Designing a minibinder against a putative cupin superfamily sugar epimerase

The surface this binder covers is a patch of strands and loops on a putative cupin superfamily sugar epimerase from Actinomycetes, where prolines and phenylalanines lie alongside charged side chains. The binder, 91 residues long, meets it with its second and third helices. The structures and effects described here all come from computational models, and none has been checked by experiment.

Target sequence: MRSDDLIASLDLAPHPEGGCFRRVYTSPLSLGDRAAVTSIYYLMTSAQPEGRLHRNRSDILHYHLEGGPIDYLLLGPDGDLRHERLHADRRDLLVPGGCWKASRLPAGVTYALVAEVVTPGFDFADHEFGTEAALAGSPHLDELRPFLHP

Starting binder sequence: MLKLRDVHRRSADESKDLIGAAAFYVRPILERGGSSESPAIFRALAAAFERRAARRLESGETRESLRKIAKVFERFAEDPSNEDELRELLN

Co-folded model of the target and the binder:
Amino acid sequence: MRSDDLIASLDLAPHPEGGCFRRVYTSPLSLGDRAAVTSIYYLMTSAQPEGRLHRNRSDILHYHLEGGPIDYLLLGPDGDLRHERLHADRRDLLVPGGCWKASRLPAGVTYALVAEVVTPGFDFADHEFGTEAALAGSPHLDELRPFLHP
Amino acid sequence: MLKLRDVHRRSADESKDLIGAAAFYVRPILERGGSSESPAIFRALAAAFERRAARRLESGETRESLRKIAKVFERFAEDPSNEDELRELLN
């Protein structure tokens, strides 16, 4: 399968959100207590076609590289839920710091490969999974519940 | 005793991300009683650590530590009822 070839050739490892990743770049420049920018490859496959809902303080730019479309559910600090799709006819998406993000492969899609660029640079100390408690009171909880961390 | 935080501290940036992700993945599993997770994930983690150790990014000491971590994940995949080594890695 093409996704197995990508995991081997790009040296990808399991990601706690789901899917697989590898750090590609860490800037030697700093922005506060972080690197100025970091980037990864991120691969989602049909073996685990959902990325768990999470939030980061940093901006995350996404660039579609290869494969089928990938869908994002984005819950902003204003409580508004947006649905965005990346693929060949729209390859970039900014998720601003403070927004909740979940992701999903559409039915029939076997994989999607994305580059993610994070600024200020990514650190797991800044990562927060979505939970029932975190989303208490949101009118979108029912739609987001499948993506919550257990 | 081998600890993820010690290996993380002395590792190159590319390995820090793998080690950090592994710790972030495993800690909640152990807090819930970790035998519920698929062995396939731990075999994939082991393979990732083995591939990283095979690259010439790290000192020999660090590469050996990465291989030992891979073996801990392999053994857990084979016997998920025994969490002792994983708990020690995260301690």

Each mutant is made from and compared with the template, meaning the best design so far, initially the starting binder. All substitutions are in the binder.

Changing leucine 45 to glycine and arginine 51 to lysine is expected to reduce affinity sharply. In helix 3 of the template, Leu45 rests against target Pro14, while Arg51 forms a salt bridge with target Asp11 and a hydrogen bond to the backbone of target Leu12. The mutant cannot be placed reliably. Glycine removes a packing side chain and lysine offers fewer hydrogen-bonding options, so either could contribute.

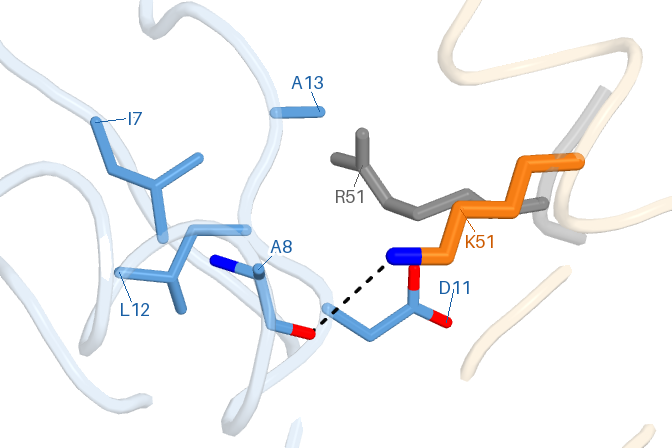
Arginine 51 to lysine near target Asp11, Leu12 and Ala13, with the old side chain gray, the new one orange and target residues blue. Throughout, dashed lines are the polar contacts of just the one model drawn; the text goes by what most predictions agree on, which may be fewer bonds.

With tyrosine 25 to alanine and valine 26 to leucine, both in helix 2, predicted affinity falls. The Tyr25 ring spans target Pro14, His15 and Pro16, whereas alanine reaches only Pro16. Binder position 26 makes no lasting contact with either side chain, so the lost aromatic packing is the likelier cause.

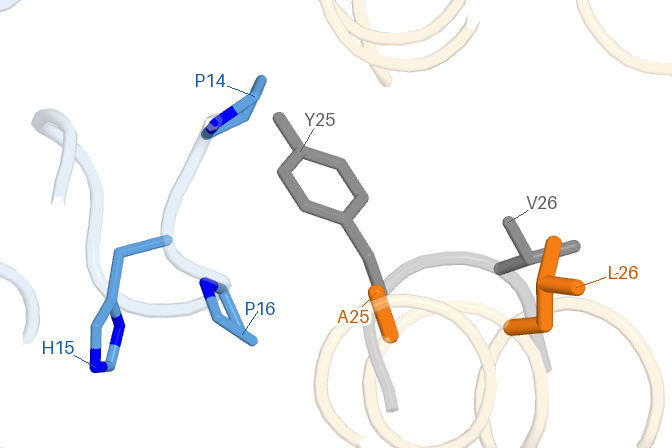
Tyrosine 25 to alanine and valine 26 to leucine, with target Pro14, His15 and Pro16.

Combining alanine 21 to valine with leucine 45 to tryptophan is predicted to impair binding. Ala21, in helix 2, nestles among target Pro16, Phe21 and Phe124, and valine loses the proline contact. Trp45 adds target Ala13 to its Pro14 contact, but binder Asp13 leaves target Thr26. The extra bulk may keep the helices from seating properly.

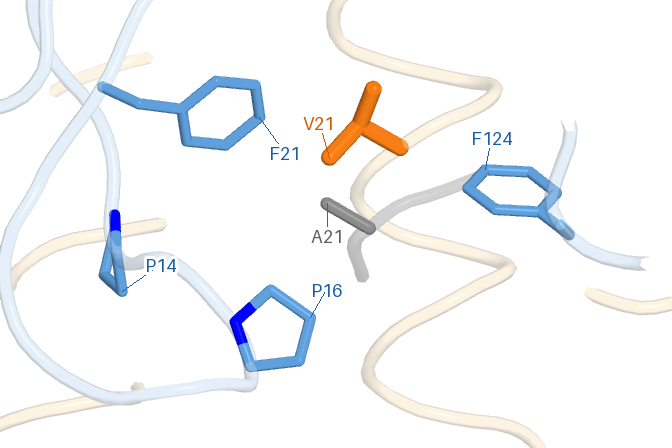
Alanine 21 to valine, with target Pro14, Pro16, Phe21 and Phe124.

Proline 28 to glutamate together with arginine 55 to tyrosine is expected to enhance affinity, and this mutant becomes the template. Pro28 lay against target His149, which glutamate only grazes. In helix 3, Tyr55 hydrogen-bonds to target Asp11, replacing a salt bridge but also removing a positive charge near target Arg22. Binder Ile41 gains target Pro14, while binder Phe24 loses target Phe124 and His127. Removing a proline may steady helix 2, though this mutant cannot separate the two substitutions.

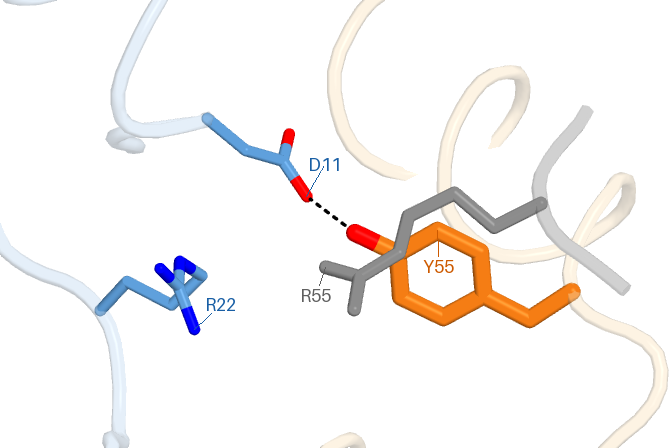
Arginine 55 to tyrosine, with target Asp11 and Arg22.

Arginine 51 to isoleucine is predicted to be severely damaging. No dependable binding arrangement emerges, and here a single substitution is responsible. A short, branched hydrocarbon can neither pair with target Asp11 nor donate a hydrogen bond to the target Leu12 backbone, which suggests that these polar links anchor helix 3.

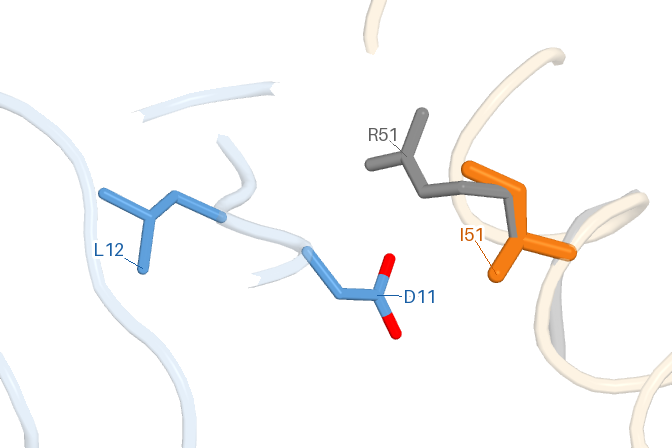
Arginine 51 to isoleucine, overlaid on the template's pose beside target Asp11 and Leu12.

For phenylalanine 24 to glycine plus arginine 51 to glutamine, predicted affinity falls steeply. The binder's position becomes uncertain. Glycine removes the ring that covered target Pro16 and Phe129 and may loosen helix 2. Glutamine can donate hydrogen bonds, but it is shorter than arginine and has no charge to offer target Asp11.

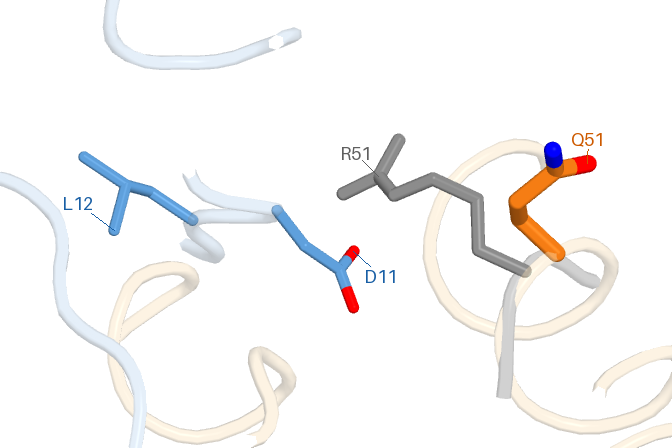
Arginine 51 to glutamine, overlaid on the template's pose beside target Asp11 and Leu12.

The mutant carrying phenylalanine 24 to lysine and arginine 51 to leucine is predicted to impair binding greatly. With no trustworthy complex to inspect, the old contacts suggest two mismatches: a charge brought to nonpolar target Pro16 and Phe129, and a hydrocarbon brought to acidic target Asp11.

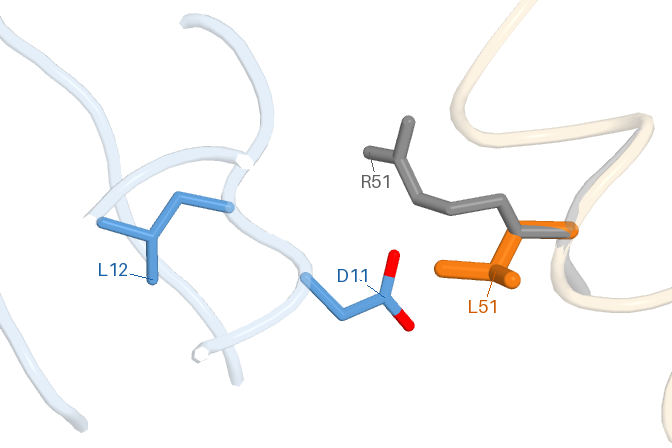
Arginine 51 to leucine, overlaid on the template's pose beside target Asp11 and Leu12.

Alanine 21 to isoleucine with alanine 44 to phenylalanine is expected to reduce affinity drastically. The model finds no convincing fit. Both alanines already touch the target, Ala21 at Pro16, Phe21 and Phe124, and Ala44, from helix 3, at Pro14. Where a methyl group is enough to make contact, a much larger side chain probably lacks room.

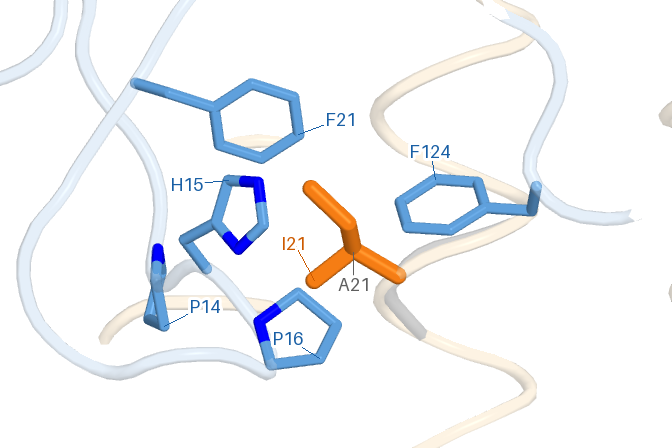
Alanine 21 to isoleucine, overlaid on the template's pose among target Pro16, Phe21 and Phe124.

On changing aspartate 17 to valine and phenylalanine 24 to valine, both in helix 2, predicted affinity rises, and the pair enters the template. Val17 gives up a salt bridge to target Arg23 but still lies against that residue and target Phe21. Val24 keeps target Pro16 and Phe129 and regains Phe124. Binder Glu28 now pairs with target Arg52, while binder Arg32 touches target Pro150 but also nears the like charge of Arg52. Helix 2 may settle more snugly, though neither valine can be credited alone.

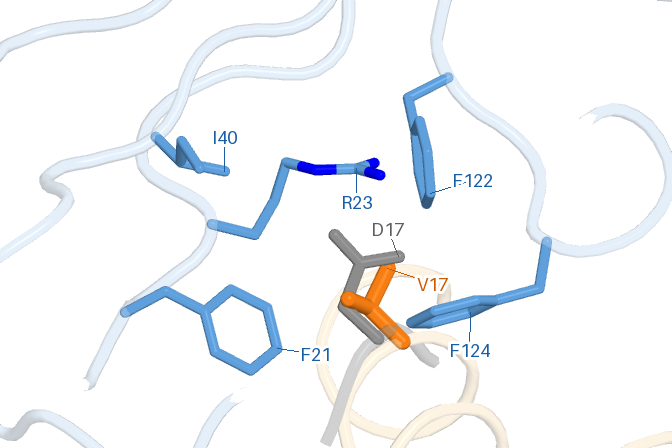
Aspartate 17 to valine, with target Phe21, Arg23, Ile40, Phe122 and Phe124.

Pairing glutamate 28 to glutamine with arginine 51 to leucine is predicted to be highly damaging. In the template, Glu28 has its salt bridge to target Arg52 and a hydrogen bond to target His149. The mutant lacks the charges that paired with both target Arg52 and Asp11, which may be why it cannot be positioned with confidence.

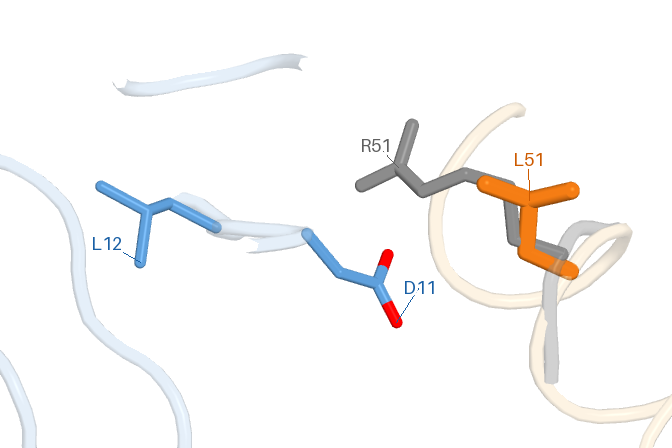
Arginine 51 to leucine, superimposed on the template's pose near target Asp11 and Leu12.

Glycine 20 to tryptophan plus isoleucine 41 to leucine is expected to reduce affinity. Gly20, in helix 2, only brushes target Phe124, whereas tryptophan reaches target His15, Pro16, Phe122, Phe124 and His127. Leu41, in helix 3, keeps target Pro14. However, the binder shifts and its Ala21 loses Phe124, so the new contacts may come at the expense of the existing fit.

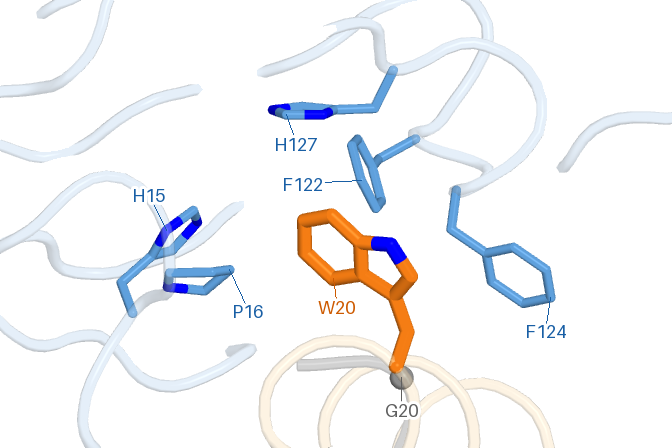
Glycine 20 to tryptophan, with target His15, Pro16, Phe122, Phe124 and His127.

With valine 24 to lysine, predicted affinity falls a long way. No credible complex is found. Valine sat against target Pro16, Phe124 and Phe129, and burying a charge among those nonpolar rings would probably strip it of water without supplying a partner.

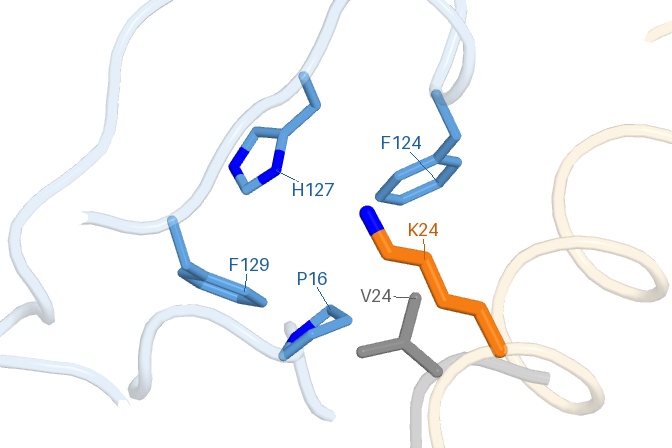
Valine 24 to lysine, overlaid on the template's pose among target Pro16, Phe124, His127 and Phe129.

Changing aspartate 13 to threonine and arginine 51 to lysine is predicted to impair binding severely. Thr13, in helix 2, retains the contact with target Thr26. Lys51 keeps the salt bridge to target Asp11 but misses the target Leu12 backbone, and binder Ala48 loses target Ala13. Positive charge alone thus seems insufficient: arginine's broad guanidinium group can serve both partners at once. A contribution from threonine cannot be excluded.

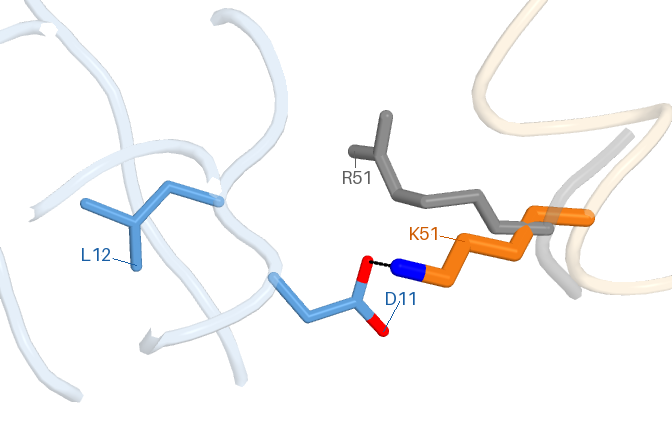
Arginine 51 to lysine, with target Asp11 and Leu12.

Alanine 21 to arginine is expected to reduce affinity greatly. The binder no longer has a well-defined placement. A long, charged side chain probably cannot fit the small nonpolar space among target Pro16, Phe21 and Phe124, in keeping with the earlier mutants that enlarged this position.

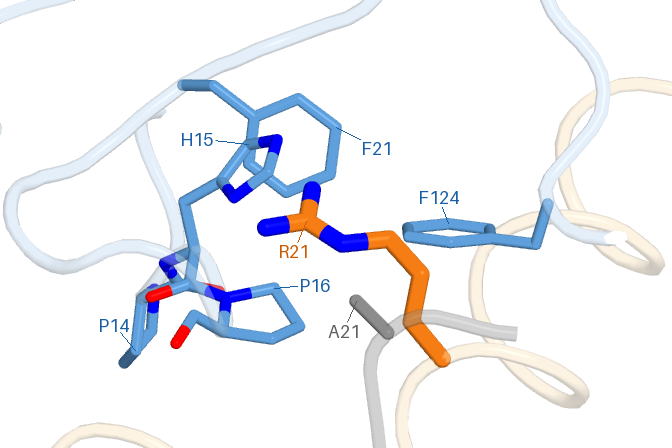
Alanine 21 to arginine, overlaid on the template's pose among target Pro16, Phe21 and Phe124.

Valine 17 to glutamine is predicted to be tolerated, with essentially no change, and the template keeps valine. Glutamine preserves the packing against target Phe21 and Arg23, reaches target Phe122 and hydrogen-bonds to Arg23. The cost of ordering and partly burying a flexible polar side chain may cancel those gains.

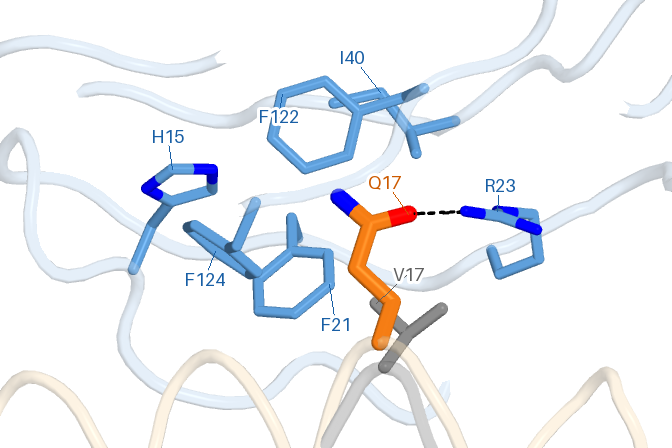
Valine 17 to glutamine, with target Phe21, Arg23 and Phe122.

For aspartate 13 to asparagine with leucine 45 to phenylalanine, predicted affinity falls. Asn13 loses its hold on target Thr26, while Phe45 meets target Pro14 as leucine did and gains no new partner. Either the lost contact or a poorer fit of the rigid ring could be responsible.

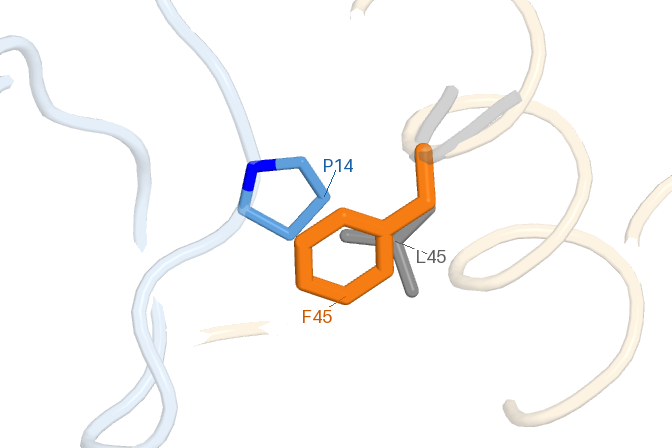
Leucine 45 to phenylalanine, with target Pro14.

Arginine 51 to isoleucine alongside arginine 56 to lysine is predicted to be very damaging. The modelled complex is unreliable. Binder Arg56 sits in a loop without a persistent target contact, and isoleucine at 51 had a similar effect alone, so losing the links to target Asp11 and Leu12 is probably explanation enough.

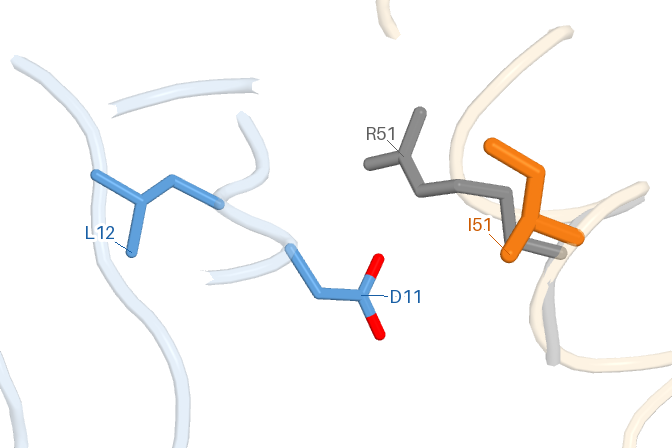
Arginine 51 to isoleucine, superimposed on the template's pose near target Asp11 and Leu12.

Tyrosine 55 to arginine is predicted to improve binding, and this return to the starting residue is kept. In the current template, Tyr55 no longer holds any steady contact. Arginine restores the salt bridge to target Asp11, despite lying near target Arg22. Binder Glu14 now pairs with Arg22, perhaps offsetting that repulsion, and binder Arg32 is no longer close to target Arg52. This hints that Glu28 drove the gain when it arrived with Tyr55, although the background has since changed.

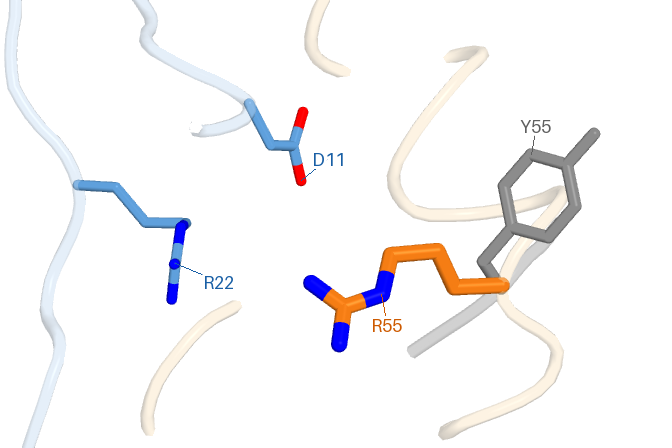
Tyrosine 55 to arginine, with target Asp11 and Arg22.

That mutant is the best design overall, with a confidently modelled interface and a large predicted improvement in binding over the start. Its net substitutions are aspartate 17 to valine, phenylalanine 24 to valine and proline 28 to glutamate.

Final binder sequence: MLKLRDVHRRSADESKVLIGAAAVYVREILERGGSSESPAIFRALAAAFERRAARRLESGETRESLRKIAKVFERFAEDPSNEDELRELLN

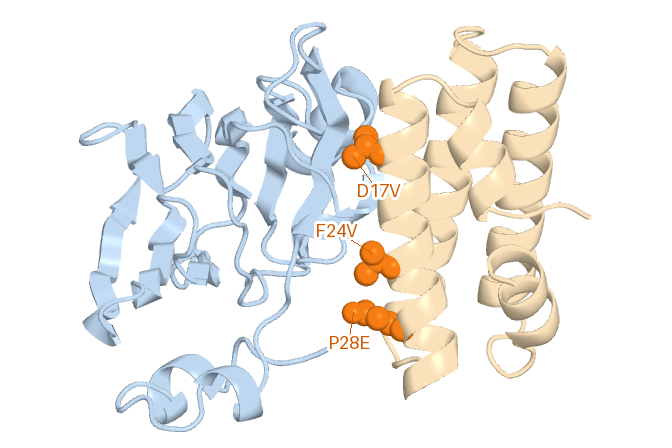
The whole final complex, with the target pale blue, the binder pale orange and side chains that differ from the start as orange spheres.

Against this target, the predictions favor close nonpolar packing supported by specific charge pairs. On binder helix 2, that means a small alanine at 21 against target Pro16, Phe21 and Phe124, a hydrophobic residue such as valine at 24, and tyrosine at 25 across target Pro14 to Pro16, where it also hydrogen-bonds to the His15 backbone. Position 17 accepts valine or glutamine. On helix 3, Ile41, Ala44 and Leu45 gather around target Pro14, and Ala48 meets target Ala13.

Among the charges, the predictions most consistently favor binder Arg51, which engages both target Asp11 and the Leu12 backbone. Binder Arg55 reinforces it at Asp11, while binder Glu14 and Glu28 pair with target Arg22 and Arg52, respectively. The models argue against replacing Arg51, even with lysine, and against lysine at 24 or arginine at 21. With less certainty, because the substitutions came in pairs, they also disfavor trimming Tyr25 or adding bulk at binder positions 20, 21, 44 and 45, even when the larger side chain touches more of the target.